# A nanobody against a Paraburkholderia pilus assembly protein

Target, the pilus assembly protein: MPAATELGHTFELQAGLSLEQQLQSWAHDAGWTLTWNLTDDWVVPGNKSYGTDFAQAAQQVIEQAANNGADIRADLYSGNRSLVVHQAGAVR

Starting nanobody, numbered sequentially rather than by an antibody scheme: QVQLQESGGGLVQAGGSLRLSCAASGSISSINTMGWYRQAPGKQRELVAAISSDGITIYANSVKGRFTISRDNAANTVYLQMNSLKPEDTAVYYCNVGLLRGGGRLIKYWGQGTQVTVSS

Computed backbone of the complex, before any changes:
């Protein structure tokens, strides 16, 4: 179970900003380490809210990016509070 | 091909100030995001601040109120004004830019890094 932010702090993406940089800010605030093991990044196309649990929010974001064509996945290491984003490993 | 040139690092006493600059050149007609990351010995690289082409900023909580990111779009240069420096700000600071491609994709380029050392 995630340690939700006490004040119901919601993780939100802002349109026009880098996906990686926003997730880095989320991770920092939540006490997680985000490793962005990619050369690429994306501009977020629209504002969206994802709830109060960093791990769940970040996974939803990465899944949505993958569903929209980004060749990426996230691996979550809760014991170390670490999230690694990398190529899905399929096609080159 | 993008080249990034950082400058402005150095040694400074705690409480002091430094201003980092990073100029981008080469194939830079589509720069969207610019930012600064840092890496201290034995730690993972972390975002310090970023700024979009529209001037929207992100700061790590540890630097809010002390650091200010800004950019000069005509010069393709990003700046980091660092005030009230603390020994824990000691790190190599890396400039990062994202060039926009189709589909909202950003291709990221990194500078070589500039050392900032804050003595107590």
């Amino acid at each position: 179970m995630p340690a939700a932010t006490e004040l119901g702090h919601t993780f939100e993406l802002q349109a026009g900003l880098s996906l990686e940089q926003q997730l880095q800010s989320w991770a920092h605030d939540a006490g997680w380490t985000l490793t962005w093991n990619l050369t690429d990044d994306w501009v977020v196309p629209g504002n969206k809210s994802y709830g109060t649990d960093f791990a769940q929010a970040a996974q939803q974001v990465i899944e949505q990016a993958a569903n929209n064509g980004a060749d990426i996945r996230a691996d979550l290491y809760s014991g170390n509070r670490s999230l690694v984003v990398h190529q899905a490993g399929a096609v080159r | 091909q993008v080249q990034l040139q950082e400058s402005g690092g150095g040694l400074v006493q705690a409480g002091g100030s430094l201003r980092l600059s990073c100029a981008a050149s080469g194939s830079i007609s589509s720069i969207n995001t610019m930012g600064w990351y840092r890496q201290a010995p034995g730690k993972q690289r972390e975002l310090v601040a970023a700024i979009s082409s529209d001037g929207i900023t992100i700061y790590a909580n540890s630097v809010k109120g002390r650091f200010t990111i800004s950019r000069d779009n005509a010069a393709n240069t990003v700046y980091l004004q660092m005030n009230s420096l603390k020994p824990e700000d000691t790190a190599v600071y890396y400039c990062n830019v994202g060039l926009l491609r189709g589909g909202g994709r950003l291709i990221k380029y990194w500078g070589q890094g500039t050392q900032v050392t804050v003595s107590s």

All structures and binding outcomes here are computed predictions, with no experiments behind them.

## CDR3 and CDR2

Q: Binder I58 rests on target L17, Q21 and Q22. Binder L106 lies against target S18, D41, W42 and V43, with a backbone hydrogen bond to D41. Could I58H with L106K cost the binder some of its grip?

A: Yes, the predicted grip loosens greatly, and the starting sequence remains the reference. No reliable bound arrangement emerges. Polar side chains may suit these packed sites poorly, but neither mutation can be blamed individually.

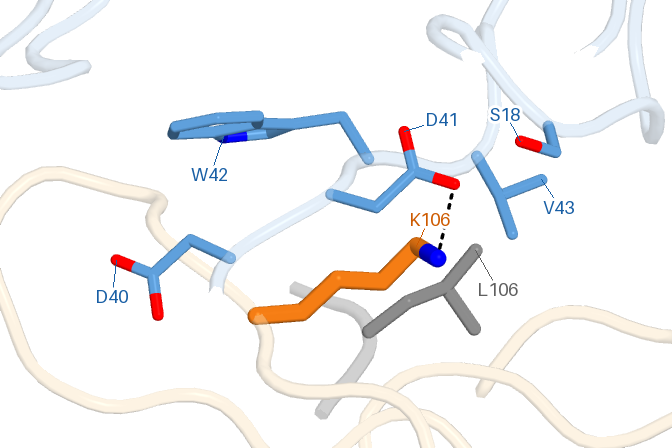
L106K near target S18, D40, D41, W42 and V43, with the old side chain gray, the new one orange and target residues blue. The close-ups each come from a single predicted structure, whose polar contacts are dashed; the description keeps to bonds found in a majority of the models.

Q: Binder G102 has no lasting target contact, and G103 only grazes target W42. Is G102P with G103F something I'd regret ordering, binding-wise?

A: Not really; predicted binding is about unchanged, and the reference stays. P102 still finds no steady partner and F103 only brushes W42, so this part of CDR3 probably lies outside the main interface.

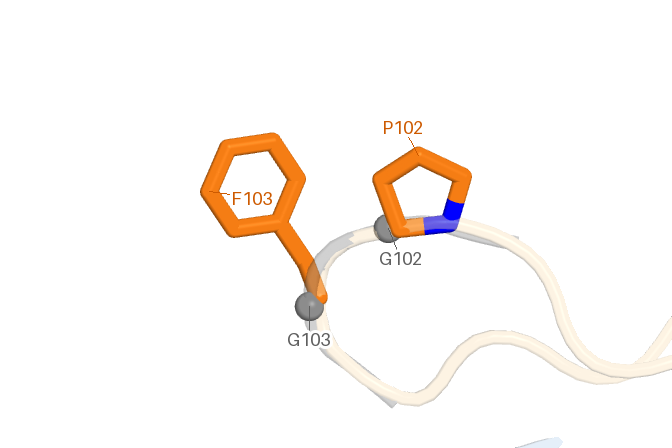
G102P and G103F, with no target residue near enough to draw.

Q: Binder I107 just reaches target D40. Is the I107R candidate best classified as affinity-enhancing, affinity-reducing or neutral?

A: Roughly neutral in the prediction, so it is not kept. R107 forms a salt bridge with D40. Binder R105 already pairs with that aspartate, which may limit the value of another positive charge.

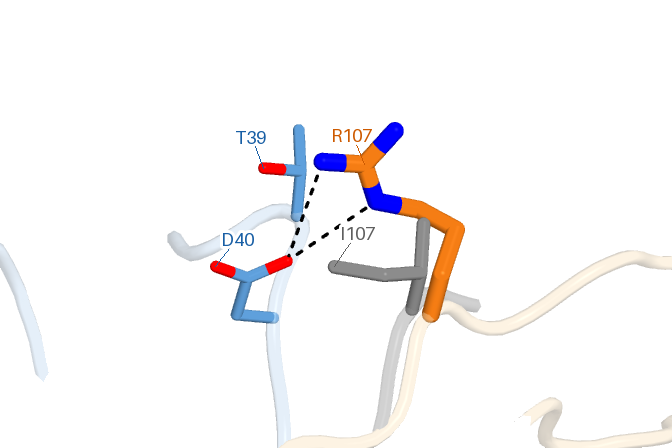
I107R beside target T39 and D40.

Q: Binder S52 lightly touches target G16 and L17. Does the S52M candidate retain less affinity than the reference?

A: Yes, it is predicted to retain less and is dropped. M52 packs against target L17 and Q21, and binder T33 gains contact with Q21, but binder I56 loses L17. The longer side chain may crowd out its neighbor.

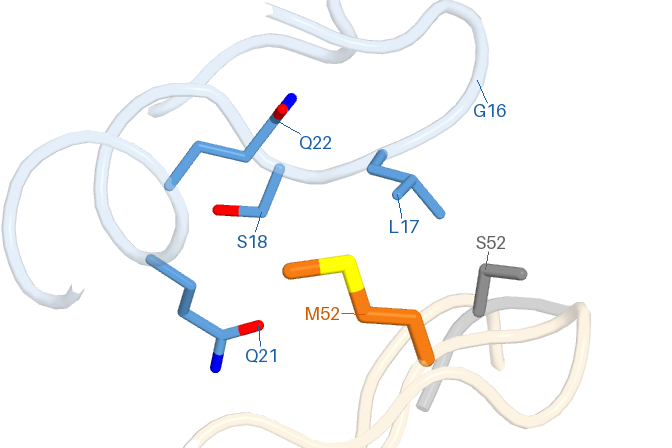
S52M with target G16, L17, S18, Q21 and Q22.

Q: Binder L106 nestles among target S18, D41, W42 and V43. With L106F, does the binder become less sticky?

A: Yes, it is modelled as less sticky, and leucine stays. F106 keeps the same partners and backbone bond, and binder R101 even gains a salt bridge to target D40. The contacts don't explain the decline; the site may simply fit leucine's shape best.

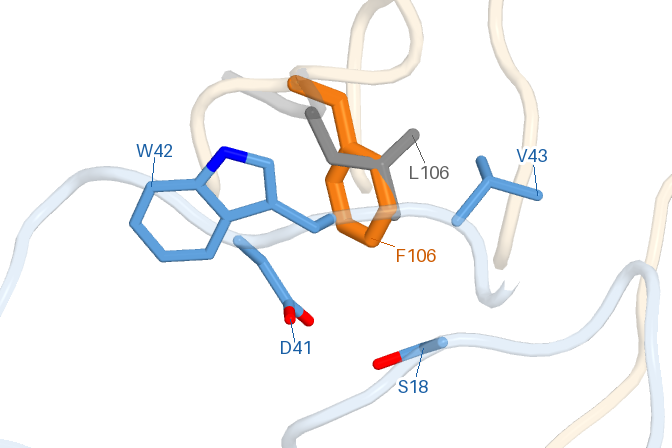
L106F among target S18, D41, W42 and V43.

Q: Binder I56 leans on target L17. Could I56R weaken the binder's hold?

A: No, the predicted hold tightens, and this candidate becomes the reference. R56 still packs against L17 and adds a hydrogen bond to the backbone of target A15, while binder T33 gains one to target Q21. Arginine probably suits this loop because its long stem covers the leucine while its tip reaches exposed backbone.

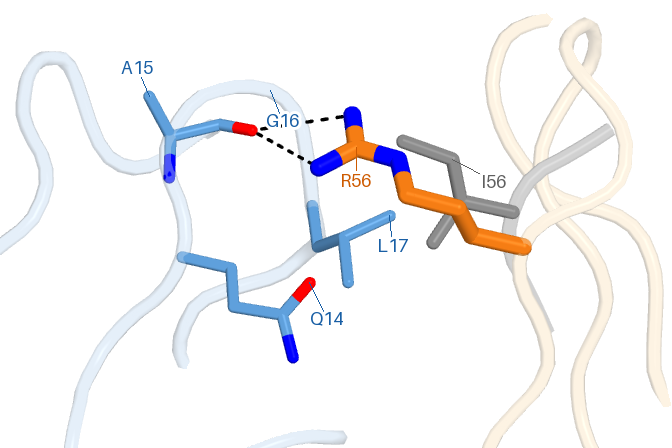
I56R beside target Q14, A15, G16 and L17.

Q: Binder I58 now sits on target Q21 and Q22, while L106 still meets target S18 and D41 through V43. Would I regret ordering I58L with L106I?

A: Probably; predicted binding gets worse, and neither is kept. L58 adds target L17 and I106 keeps leucine's partners. Elsewhere, binder Y37 and A50 lose their packing on target E20 and Q21, and binder Q44 loses its hydrogen bond to target T35. Altered branching at either site may shift how the binder sits.

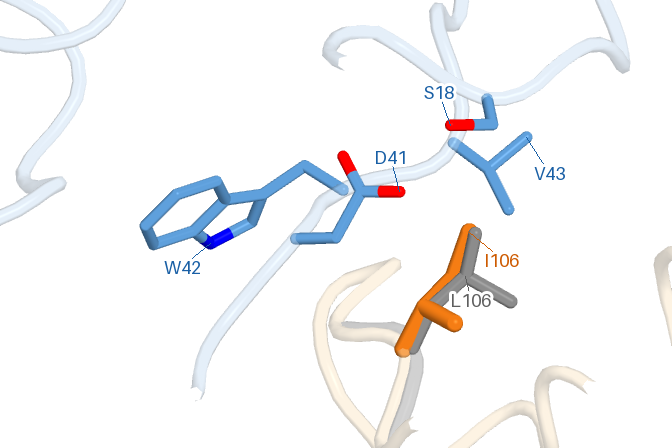
L106I among target S18, D41, W42 and V43.

Q: Binder I58 covers Q21 and Q22 of the target helix. Is I58T affinity-enhancing, affinity-reducing or neutral?

A: Strongly affinity-reducing in the prediction, so isoleucine stays. T58 meets target Q24 instead. Binder Y37 loses its packing on target E20 and its hydrogen bond to Q21, and binder Q44 loses its bond to target T35. Isoleucine's size and shape seem to hold the binder in register with the helix.

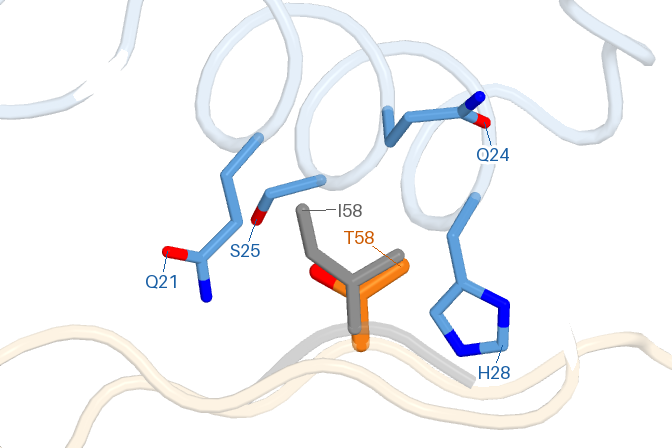
I58T with target Q21, Q24, S25 and H28, the old binder overlaid on the new pose.

## CDR1, CDR2 and CDR3 at the target's loops

Q: Binder N32 hydrogen-bonds to the backbone of target G16, and I107 has no steady partner in this reference. Does N32Y with I107R retain less affinity?

A: No, it is predicted to hold more, and both mutations join I56R in the new reference. Y32 keeps the G16 bond and packs against target G16 and V43, while R107 pairs with target D40. Binder R56, I58 and S62 gain contacts with target G16, L17 and H28, respectively, though binder T33 lets go of target Q21 and binder L100 of V43.

The earlier neutral result for I107R points toward the tyrosine, which spans the target's loop and strand. That test lacked R56, however, so the credit remains uncertain.

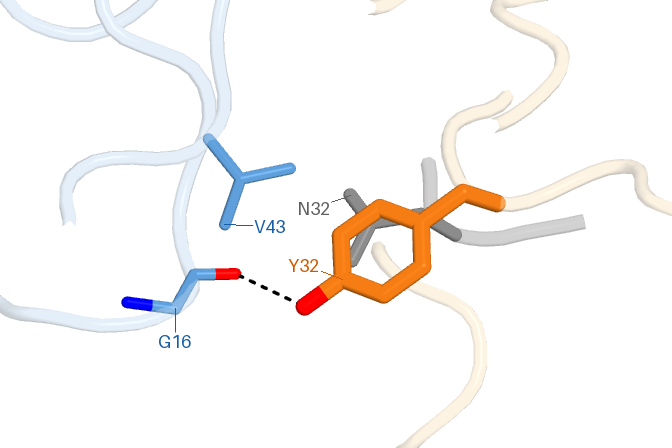
N32Y beside target G16 and V43.

Q: Binder S52 skims target L17, and I58 packs against target L17, Q21 and Q22. Do S52N and I58L together make the binder less sticky?

A: Yes, less sticky by prediction, and the pair is discarded. N52 bonds to the backbone of target G16 and packs against L17, but L58 loses L17 and binder S62 loses its bond to target H28. As with methionine, a larger residue at 52 may compete for space, though I58L could equally be responsible.

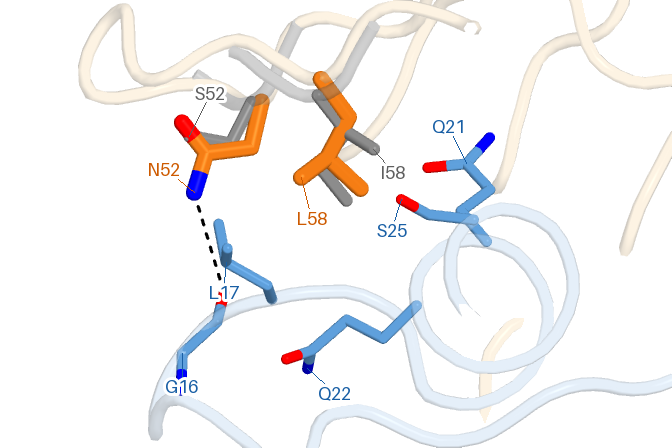
S52N and I58L with target G16, L17, Q21, Q22 and S25.

Q: Binder Y32 bonds to target G16 and packs against it and V43. Binder R56 bonds to target A15 and covers G16 and L17. Could Y32W with R56Y cost some grip?

A: Yes, the computed grip loosens sharply, and the reference stands. W32 preserves tyrosine's contacts, but Y56 keeps only L17. Binder Q44 and S62 also part from target T33 and H28. Losing arginine's reach is a plausible cause, although tryptophan's bulk may contribute.

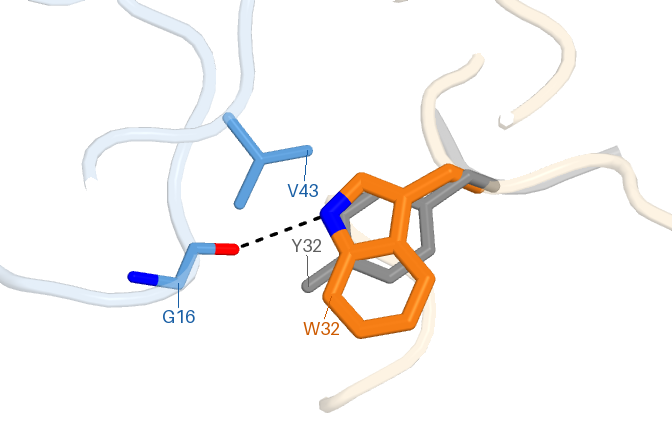
Y32W beside target G16 and V43.

Q: Binder R56 engages target A15, G16 and L17, and R107 pairs with target D40. Is reverting both, with R56I and R107I, an order I'd regret?

A: Probably; predicted binding gets far worse, so both arginines stay. I56 touches only L17, I107 hardly reaches D40, and binder K108 loses its backbone bond to target T39. Y32 evidently cannot sustain the gains by itself. The earlier single mutations suggest that R56 is the greater loss.

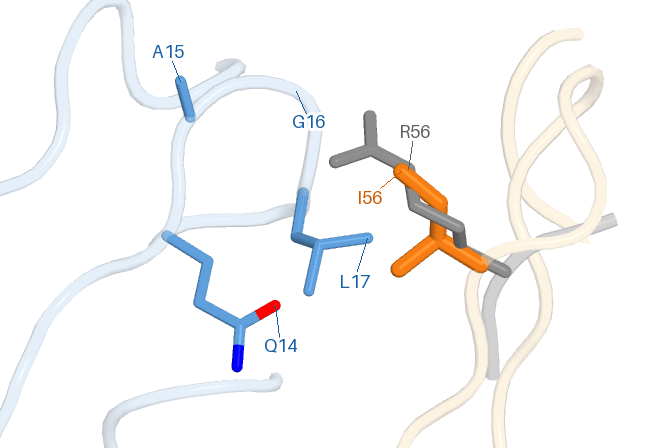
R56I beside target Q14, A15, G16 and L17.

Q: Binder T33 makes glancing contact with target S18 and Q21. Does T33I count as affinity-enhancing, affinity-reducing or neutral?

A: Affinity-reducing, as modelled, and it is not adopted. I33 brushes target G16, L17, S18 and Q21 without settling on any. Binder Y37, L47 and A50 lose their packing on target E20, Q24 and Q21, respectively, so the added bulk may nudge the helix away.

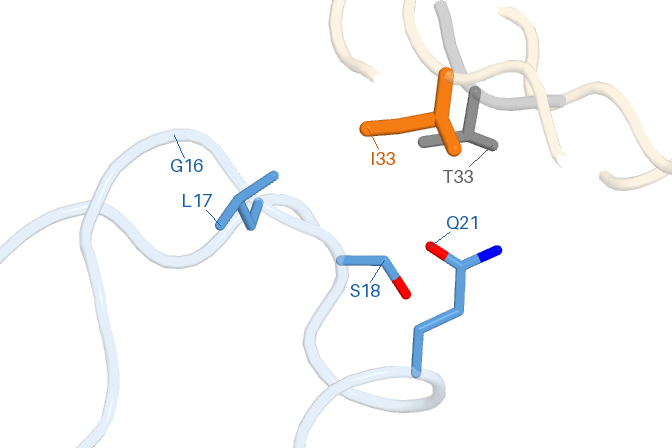
T33I with target G16, L17, S18 and Q21.

Q: Binder R56 holds target A15 through L17, while L106 meets target S18 and D41 through V43. Does R56E with L106V retain less affinity than the reference?

A: Yes, it is predicted to retain far less and is set aside. The complex cannot be modelled with confidence. Glutamate cannot donate arginine's hydrogen bond, and valine fills less space than leucine; either or both could matter.

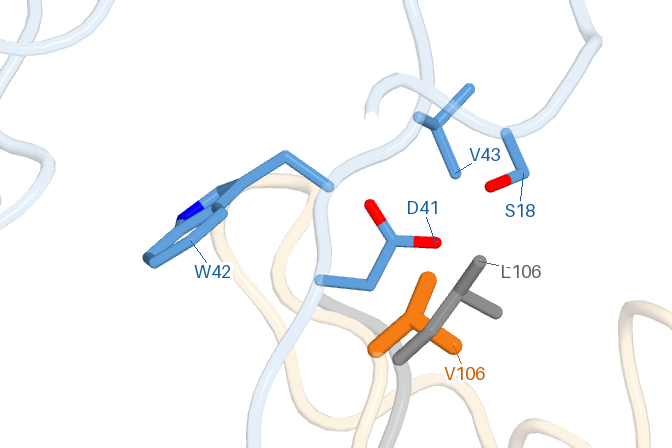
L106V among target S18, D41, W42 and V43.

## The target's helix and the strand from D40 to V43

Q: Binder A50 sits against target Q21. Binder K108 forms salt bridges with target E20 and D41, packs against D41 and bonds to T39 through the backbone. With A50Q and K108H, does the binder become less sticky?

A: Yes, much less sticky in the prediction, and neither is kept. Q50 packs against target L17, S18 and Q21, hydrogen-bonding to S18 and Q21. H108 contacts and bonds to D41, but the salt bridges and T39 bond disappear. Binder Y37, E46 and N96 gain contacts, while binder Y32 loses its G16 bond and binder Y37 and L47 lose packing on target E20 and Q24. Lost charge at 108, crowding at 50 or both may outweigh the additions.

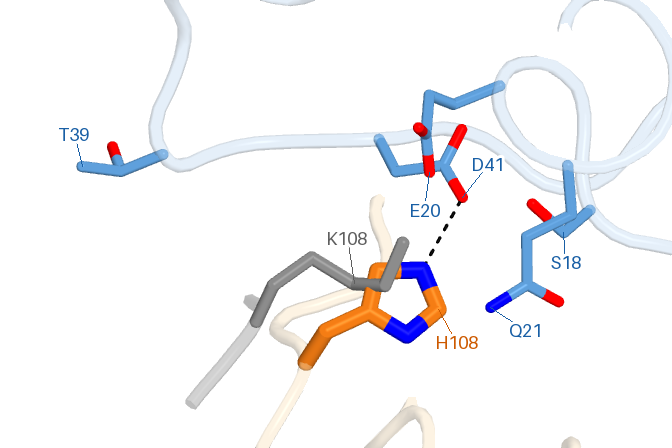
K108H with target S18, E20, Q21, T39 and D41.

Q: Binder G104 shares a backbone hydrogen bond with target V43. Could G104A loosen the binder's grip?

A: No, the predicted grip stays about as before, and the reference keeps glycine. A104 preserves the bond and adds packing on V43, while binder L106 loses target S18. This position probably contributes mainly through its backbone.

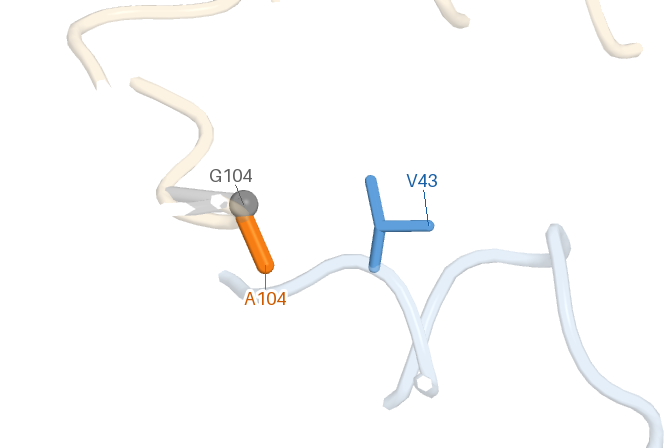
G104A beside target V43.

Q: Binder Y32 bonds to target G16 and spans G16 and V43, and I58 rests on target L17, Q21 and Q22. Would I regret ordering Y32P with I58V?

A: Probably; predicted binding falls a long way, and the reference stands. P32 keeps only V43, and V58 only L17. Binder R56 loses its packing on G16 and L17, and binder Q44 leaves target T33, despite new contacts from binder T33, Y37 and S52. Both replacements are smaller and probably cover too little of the target, though their effects cannot be separated.

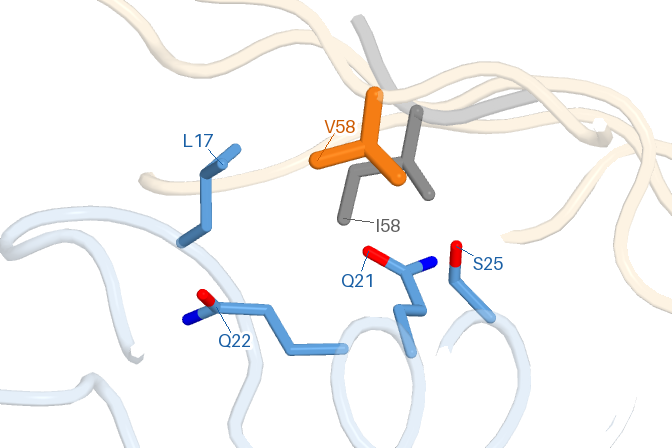
I58V with target L17, Q21, Q22 and S25.

## The whole interface

The best design carries N32Y, I56R and I107R. It has a confidently modelled interface and is predicted to bind far better than the start.

Its sequence: QVQLQESGGGLVQAGGSLRLSCAASGSISSIYTMGWYRQAPGKQRELVAAISSDGRTIYANSVKGRFTISRDNAANTVYLQMNSLKPEDTAVYYCNVGLLRGGGRLRKYWGQGTQVTVSS

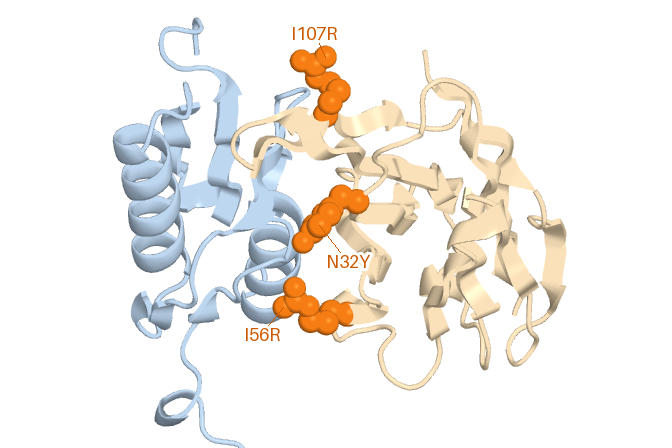
The final complex, with the target pale blue, the binder pale orange and side chains that differ from the start as orange spheres.

At the target's A15 to L17 loop, the predictions favor side chains that both pack and hydrogen-bond to backbone: arginine at binder position 56 and, less certainly, tyrosine at 32. Against the helix around target Q21, they favor isoleucine at binder 58, with Y37, L47 and A50 packing nearby.

Along the target's D40 to V43 strand, they favor leucine at binder 106 and backbone pairing through 104 and 106. Binder R105, R107 and K108 supply positive charge for target D40, D41 and E20, although R107 alone made little predicted difference. Binder positions 102 and 103 appear tolerant.

The predictions argue against added bulk at binder 33 and 52, and against replacing R56, I58 or L106, even with similar residues. Enlarging A50 while removing K108's charge is also disfavored. A new contact is no sure gain, especially when it displaces existing packing on the target's loop or helix.